Mutating an antibody against Bacteroides RuvA

The target is the Holliday junction branch migration protein RuvA from Bacteroides, possibly just one domain of it.

Target sequence: MIEYIRGGLAELSPATAVIDCNGLGYAVNISLNTYAAIQGKKECKLYIYEAIREDAYVLYGFADKQERELFLM

Starting antibody Fv, with heavy (HC) and light (LC) chains each numbered sequentially: VH: QVQLVESGGGVVQPGRSLRLSCAASGFTFSDYGMHWVRQAPGKGLEWVAVIFTAENTTYYADSVKGRFTISRDNSKNTLYLQMNSLRAEDTAVYYCAREGLRGGKPTLAMDIWGQGTMVTVSS VL: DIQMTQSPSTLSASVGDRVTITCRASQSVFFYLAWYQQKPGKAPKLLIYKASTLQSGVPLRFSGSGSGTEFTLTISSLQPDDFATYYCQQYNRSFTFGQGTKVEIK

Predicted starting complex, target first:
Amino acid sequence: MIEYIRGGLAELSPATAVIDCNGLGYAVNISLNTYAAIQGKKECKLYIYEAIREDAYVLYGFADKQERELFLM
Amino acid sequence: QVQLVESGGGVVQPGRSLRLSCAASGFTFSDYGMHWVRQAPGKGLEWVAVIFTAENTTYYADSVKGRFTISRDNSKNTLYLQMNSLRAEDTAVYYCAREGLRGGKPTLAMDIWGQGTMVTVSS
Amino acid sequence: DIQMTQSPSTLSASVGDRVTITCRASQSVFFYLAWYQQKPGKAPKLLIYKASTLQSGVPLRFSGSGSGTEFTLTISSLQPDDFATYYCQQYNRSFTFGQGTKVEIK
């Protein structure tokens, strides 16, 4: 399981971040709170939740662990 | 004194375009995210669009995506809303609003609002 | 998209009453919820953000609580200036207002 992703902030929108980890770009869904926390940065660290279903594999990213814990409740 | 003043509202026919302006004063305009929110007569508030500070990133409500464009000119302390392909359901008072800051971080809540400008779309 | 449902739609109350307005989200918005007050012919005014943080200059009789999908705005002792329409707004992944709650004189 991926705990976090740290790397270059290659792309950023209000809904999505792409984190570049040594040439691997991870597309991560984010909240507006996370967007506000990382906007304008060149690098960031996001805590990850992997939503794995038979028909989808989606990464959710959080600027802090507390937000991720509340997301899982 | 912090102030937002909207202008450019009016009566237009469906399918036409209109450009709204919002003049900001009393604060460092470029530090703040800016929003448009509308309210149809006798109805509730509907969020329309935001423009953020980093790279002027924009985000739109689904009801206006592809038709409306939010933009800003930091040198003129002015926010804009270009409204194309107007429809009757776009009839509303349009407010500009400033997103708050706390400790240098956007709060994402709208702490200062203008008086609004009326847009009427009718035949 | 997230739907925000307020209850009640209209509330009649007297000066001095404790008033509670509820806002329900169709999915979790965590703490990313604001409350706004609007009087007829005027722009909205921010009361509360982050579910429970009181905006500067807002009277202490206003308070907010809740997280996830259920939120409340409470006015501990209603004043004449508080007769207005109240809107909740979520700002987790998008921006969505509730339909509003009108507080009227009983």

All structures and binding outcomes here are computational predictions, and none has been measured.

The first variant, LC F30T with LC N92G, is probably a worse binder than the starting sequence. In CDR-L1, threonine still meets target L70 and F71, as the phenylalanine does. In CDR-L3, glycine keeps the backbone-to-backbone hydrogen bond with target L32, but neighboring LC R93 loses its bond to the backbone of target I30. Less hydrophobic surface or a floppier loop could be responsible.

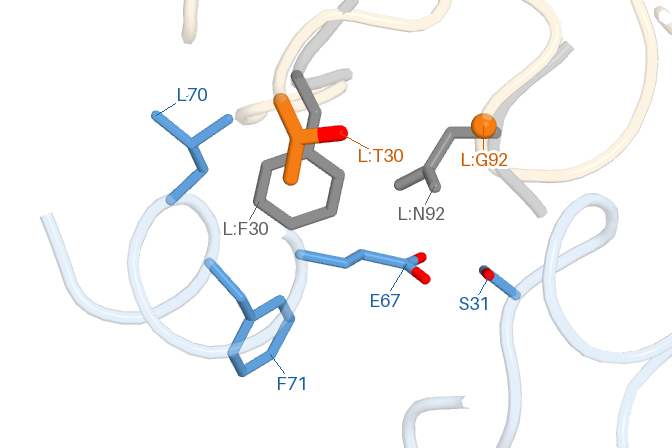
LC F30T and N92G beside target S31, E67, L70 and F71, with old side chains in gray, new ones in orange and target residues in blue. Here and below, any dashes link polar atoms that lie close in one sampled model; only those that persist from model to model count as bonds in the text.

Where HC T57N and LC N92I are made together, predicted affinity slips. In the parent sequence, T57 in CDR-H2 rests against target P14 and Y35 and hydrogen bonds to that tyrosine, while LC N92 bonds to target L32 through its backbone. The variant cannot be placed reliably on the target, so its contacts are unknown and either mutation could be the cause.

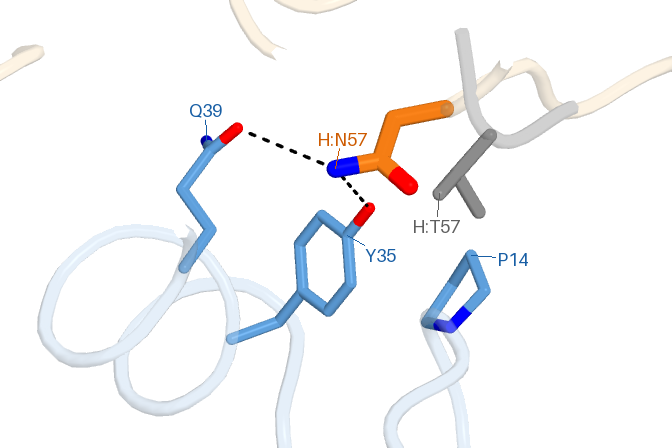
HC T57N with target P14, Y35 and Q39.

Swapped into the parent sequence, HC T53R is predicted to impair binding. This CDR-H2 threonine only grazes target Q39, and arginine finds no lasting partner. So small a change in contacts explains little, though the long, charged side chain may disturb the loop.

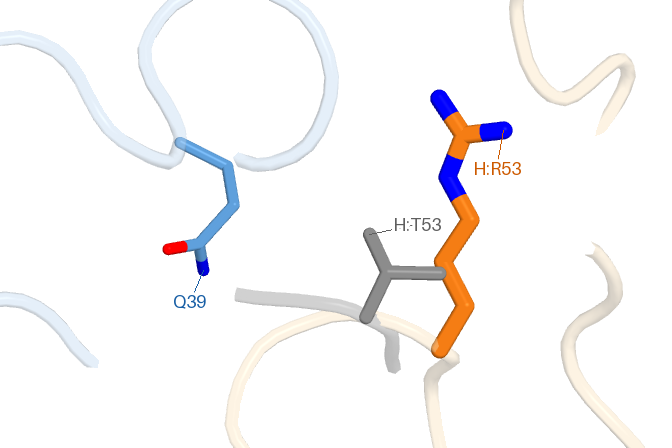
HC T53R near target Q39.

Next comes LC Y32T with LC F95R: probably a much worse binder. The parent's Y32, in CDR-L1, lies against target N33 and E67 and hydrogen bonds to N33, while F95, in CDR-L3, covers target L32. The variant has no dependable modeled position. Threonine plausibly lacks the tyrosine's reach, and arginine is a poor chemical match for leucine.

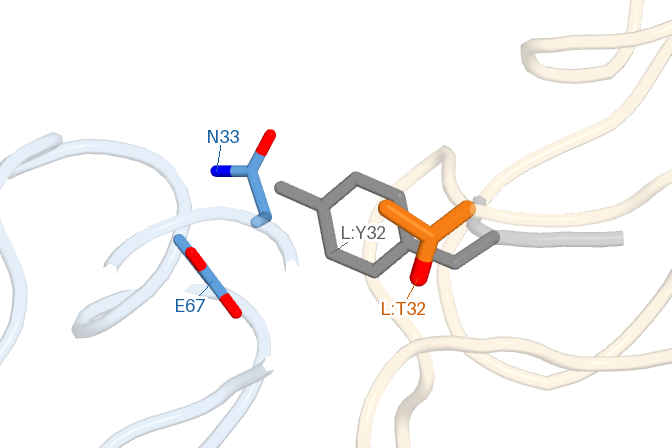
LC Y32T with target N33 and E67.

With LC F30I, predicted affinity climbs. Isoleucine keeps the phenylalanine's contacts with target L70 and F71 and also touches E67. An aromatic ring seems unnecessary here, and a compact hydrophobic side chain may fit this helix better. The earlier threonine is also branched, but it is smaller, more polar and accompanied by another mutation. F30I joins the parent sequence.

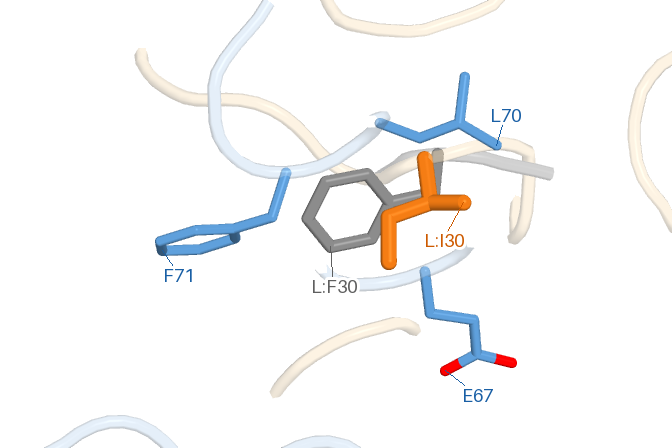
LC F30I with target E67, L70 and F71.

Introducing HC A54V and LC S28N is expected to boost binding. In CDR-H2, valine meets target Q39 as alanine does, with more nonpolar surface to offer. In CDR-L1, serine hydrogen bonds to the backbone of target L70 and leans on F71, whereas asparagine bonds to the backbone of both. Either change could supply the gain, and both are carried forward.

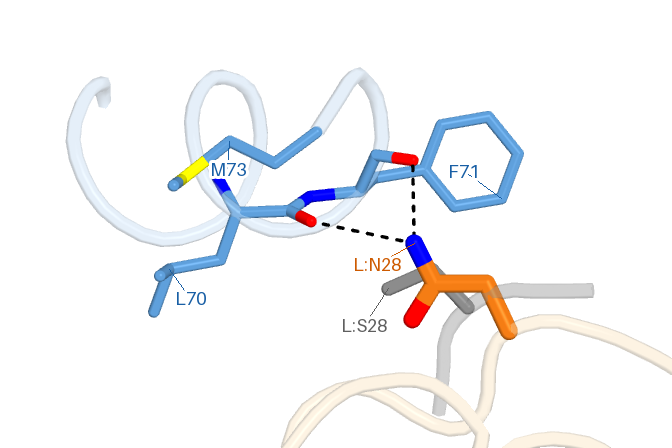
LC S28N with target L70, F71 and M73.

HC F52V with HC T57Q probably makes a much worse binder. Both original CDR-H2 residues sit against target P14 and Y35, with T57 also hydrogen bonding to Y35. The model gives no trustworthy arrangement for the variant. Losing a broad ring while lengthening the polar side chain beside it may spoil the fit to this shared patch.

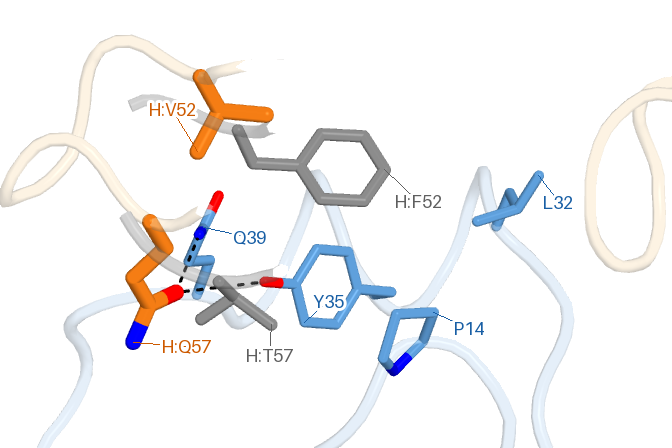
HC F52V and T57Q with target P14, L32, Y35 and Q39.

When HC Y59D is combined with LC R93D, predicted affinity falls sharply. Y59, in CDR-H2, covers target P14 and L32, and its replacement holds no consistent contact. LC R93 bonds to the backbone of target I30 and lies along I30, S31 and Y60, whereas aspartate merely brushes L32. Short, negative side chains likely suit these nonpolar neighbors poorly, though the two effects cannot be separated.

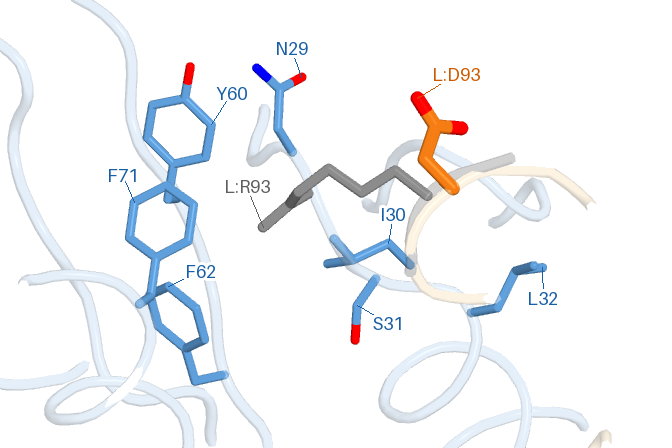
LC R93D with target N29, I30, S31, L32, Y60 and F71.

Placed in the parent sequence, LC N28D is predicted to impair binding severely. Asparagine's hydrogen bonds to the backbone of target L70 and F71 vanish, leaving only glancing contact. The two side chains are almost the same shape, but charged aspartate cannot donate a hydrogen bond. Serine and asparagine both can, which suggests that the target's backbone carbonyls need a donor here.

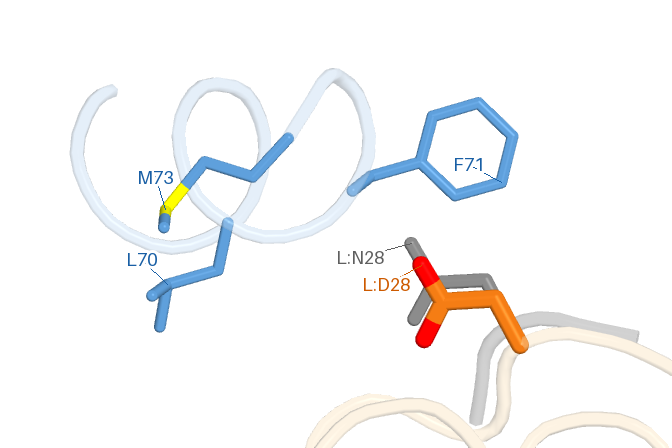
LC N28D with target L70, F71 and M73.

The pairing of LC F31Y and LC S94P is probably a much worse binder. In CDR-L1, tyrosine keeps the phenylalanine's contact with target L70. In CDR-L3, proline meets target A15, where serine only skims L32. LC N28 gains contact with target F71 and LC R93 bonds to target N29, but HC T57 leaves target P14 and HC Y59 leaves target L32. A stiffer loop might shift the heavy chain's seating, although the added hydroxyl could also matter.

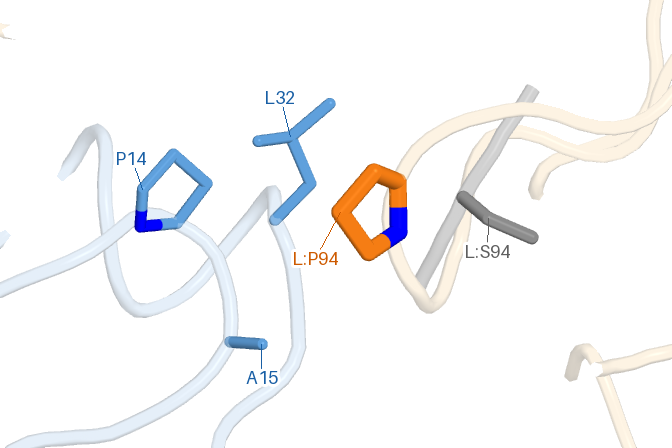
LC S94P with target P14, A15 and L32.

Where LC R93S is made, predicted affinity is preserved. Serine gives up the arginine's bond to the target I30 backbone and its contacts with I30, S31 and Y60, only just reaching L32. Meanwhile, LC N28 picks up contact with target F71. Arginine's interactions may do little more than repay the cost of desolvating and ordering it. The earlier double aspartate result therefore probably reflects more than losing arginine. The parent sequence keeps R93.

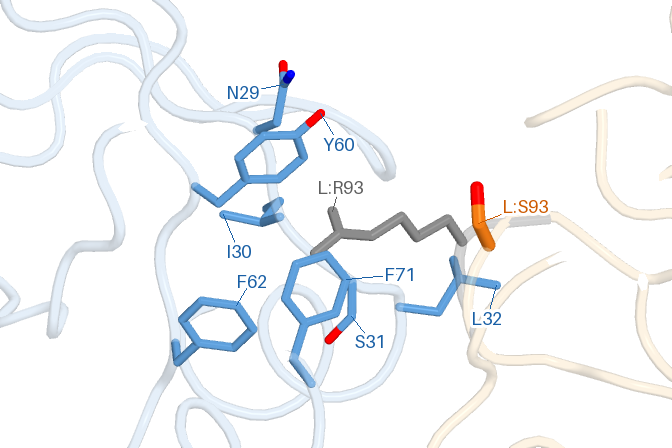
LC R93S with target N29, I30, S31, L32, Y60 and F71.

Substituting HC F52S is expected to weaken binding greatly. Serine forms a hydrogen bond to target Q39 but abandons the phenylalanine's contacts with P14 and Y35. Proline and tyrosine both offer good surfaces for an aromatic ring, and an exposed polar bond apparently cannot replace that packing. This also fits the earlier variant containing F52V.

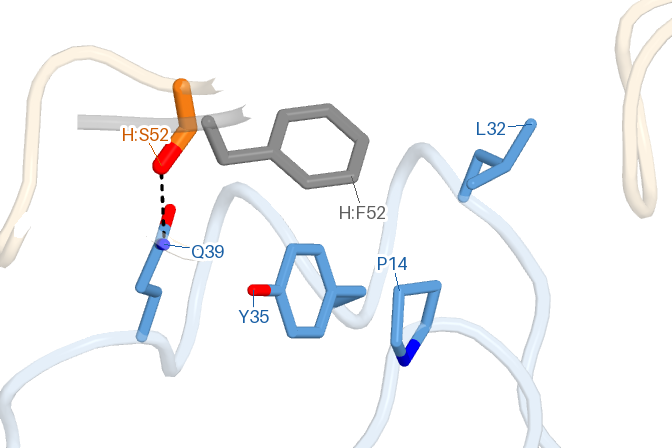
HC F52S with target P14, L32, Y35 and Q39.

LC F95A on its own is probably a much worse binder. Phenylalanine covers target L32, while alanine makes no persistent contact, and a new contact between LC N28 and target F71 does not compensate. Together with the variant containing F95R, this points to a need for hydrophobic bulk over the leucine.

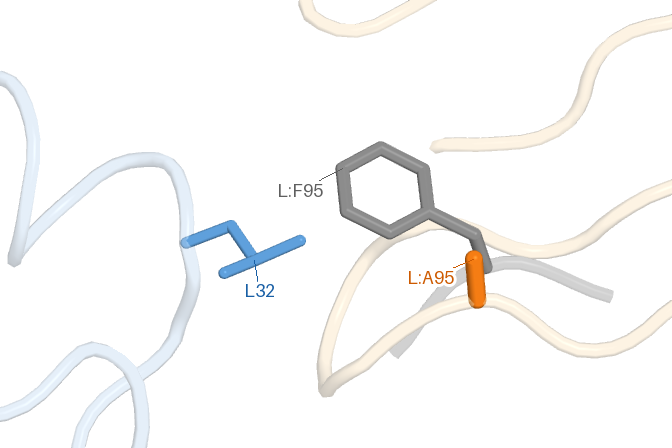
LC F95A with target L32.

With HC L108N, predicted affinity drops steeply. This CDR-H3 position touches target L32 before and after the mutation, but LC R93 loses its bond to the target I30 backbone. Since R93S sheds that bond without a clear penalty, the likelier cause is a polar amide pressed against leucine. A contact can survive while its chemistry gets worse.

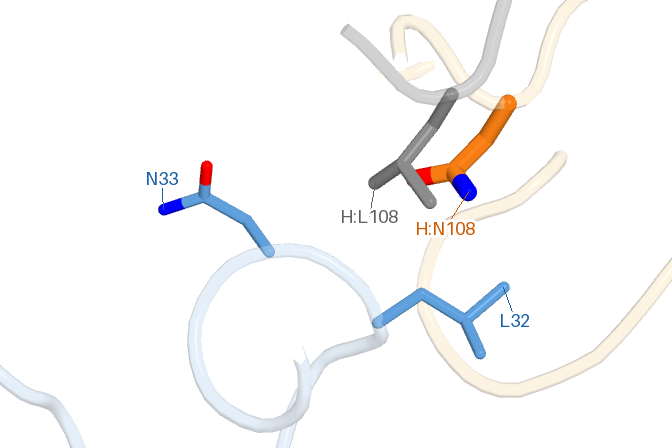
HC L108N with target L32 and N33.

Swapped into the parent sequence, LC N92F is predicted to boost binding greatly. The backbone bond to target L32 remains, and the ring adds contacts with target S31 and F71. Next door, LC R93 gains hydrogen bonds to target N29 and the backbone of A15. The ring seems to fill space that asparagine leaves empty. Glycine offers no such surface and isoleucine has a different shape, though both appear only in paired mutations. N92F is carried forward.

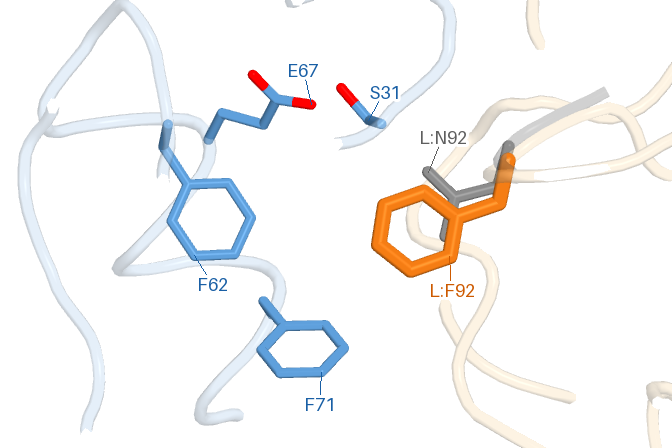
LC N92F with target S31, F62, E67 and F71.

LC Y32N with LC R93W is probably a worse binder than this new parent. Y32 now touches and hydrogen bonds to both target N33 and E67, and asparagine keeps only the bond to N33. Tryptophan trades the arginine's bonds to target A15, N29 and I30 for packing against I30, S31, Y60 and F71, while LC F92 gains contact with target E67. The added packing apparently fails to offset the losses, but neither mutation is tested alone.

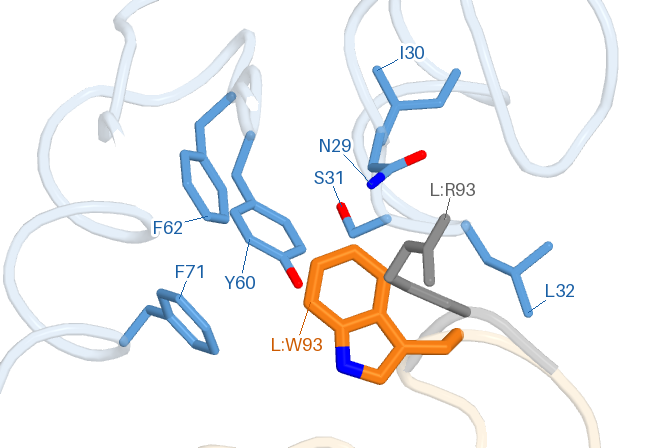
LC R93W with target N29, I30, S31, Y60 and F71.

Where LC S94T is made, predicted affinity declines. Both serine and threonine make only marginal contact with target L32, but LC R93 loses its bond to target N29 and its packing against N29 and I30. The extra methyl group may nudge CDR-L3 out of shape. The variant containing S94P is consistent with this position mattering for loop geometry.

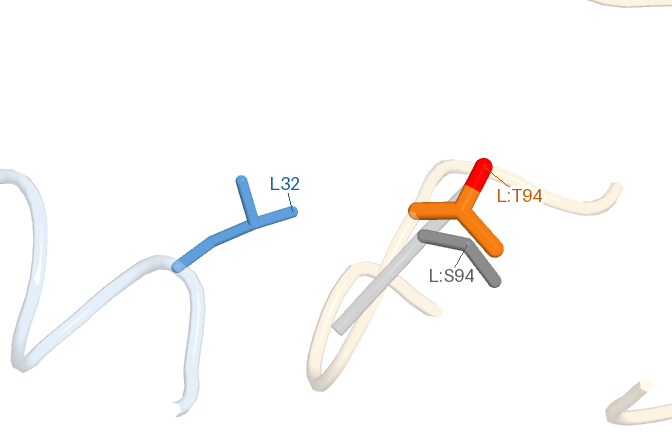
LC S94T near target L32.

The best design overall carries HC A54V and LC S28N, F30I and N92F. It is predicted to bind far better than the starting antibody, and its interface is modeled with confidence.

Final sequence: VH: QVQLVESGGGVVQPGRSLRLSCAASGFTFSDYGMHWVRQAPGKGLEWVAVIFTVENTTYYADSVKGRFTISRDNSKNTLYLQMNSLRAEDTAVYYCAREGLRGGKPTLAMDIWGQGTMVTVSS VL: DIQMTQSPSTLSASVGDRVTITCRASQNVIFYLAWYQQKPGKAPKLLIYKASTLQSGVPLRFSGSGSGTEFTLTISSLQPDDFATYYCQQYFRSFTFGQGTKVEIK

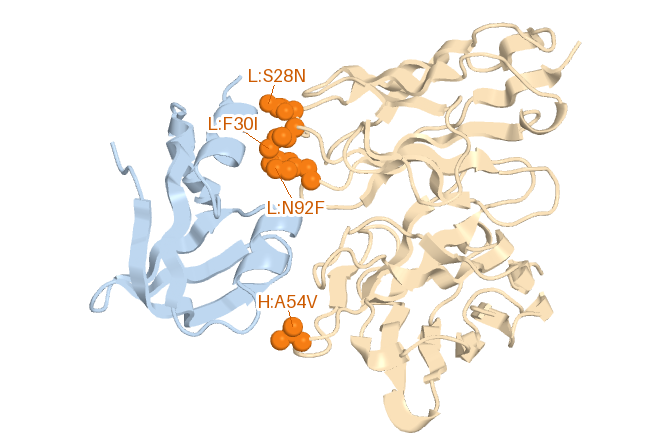
The final complex, with the target in pale blue, the antibody in pale orange and side chains that differ from the start as orange spheres.

The predictions favor a binder that covers this target's hydrophobic patches. Target L32 calls for substantial nonpolar side chains at LC 95 and HC 108, where phenylalanine and leucine serve well. Target P14 and Y35 favor the ring of HC F52, accompanied by HC T57 and Y59, although those last two are only changed in pairs. Around target L70 and F71, the preferred residues are isoleucine at LC 30 and phenylalanine at LC 92, which brings the largest predicted gain.

The favored polar contacts are a neutral hydrogen bond donor at LC 28, facing the backbone of target L70 and F71, and the backbone bond from LC 92 to target L32. On evidence from paired mutations, tyrosine at LC 32 is also worth keeping for target N33 and E67. LC R93 looks well connected, yet serine does about as well there, at least before N92F is added.

The predictions argue against shrinking the hydrophobic anchors or making them polar, and against aspartate at LC 28. They also favor leaving HC T53 and LC S94 in place, since even residues that hardly meet the target can be costly to change.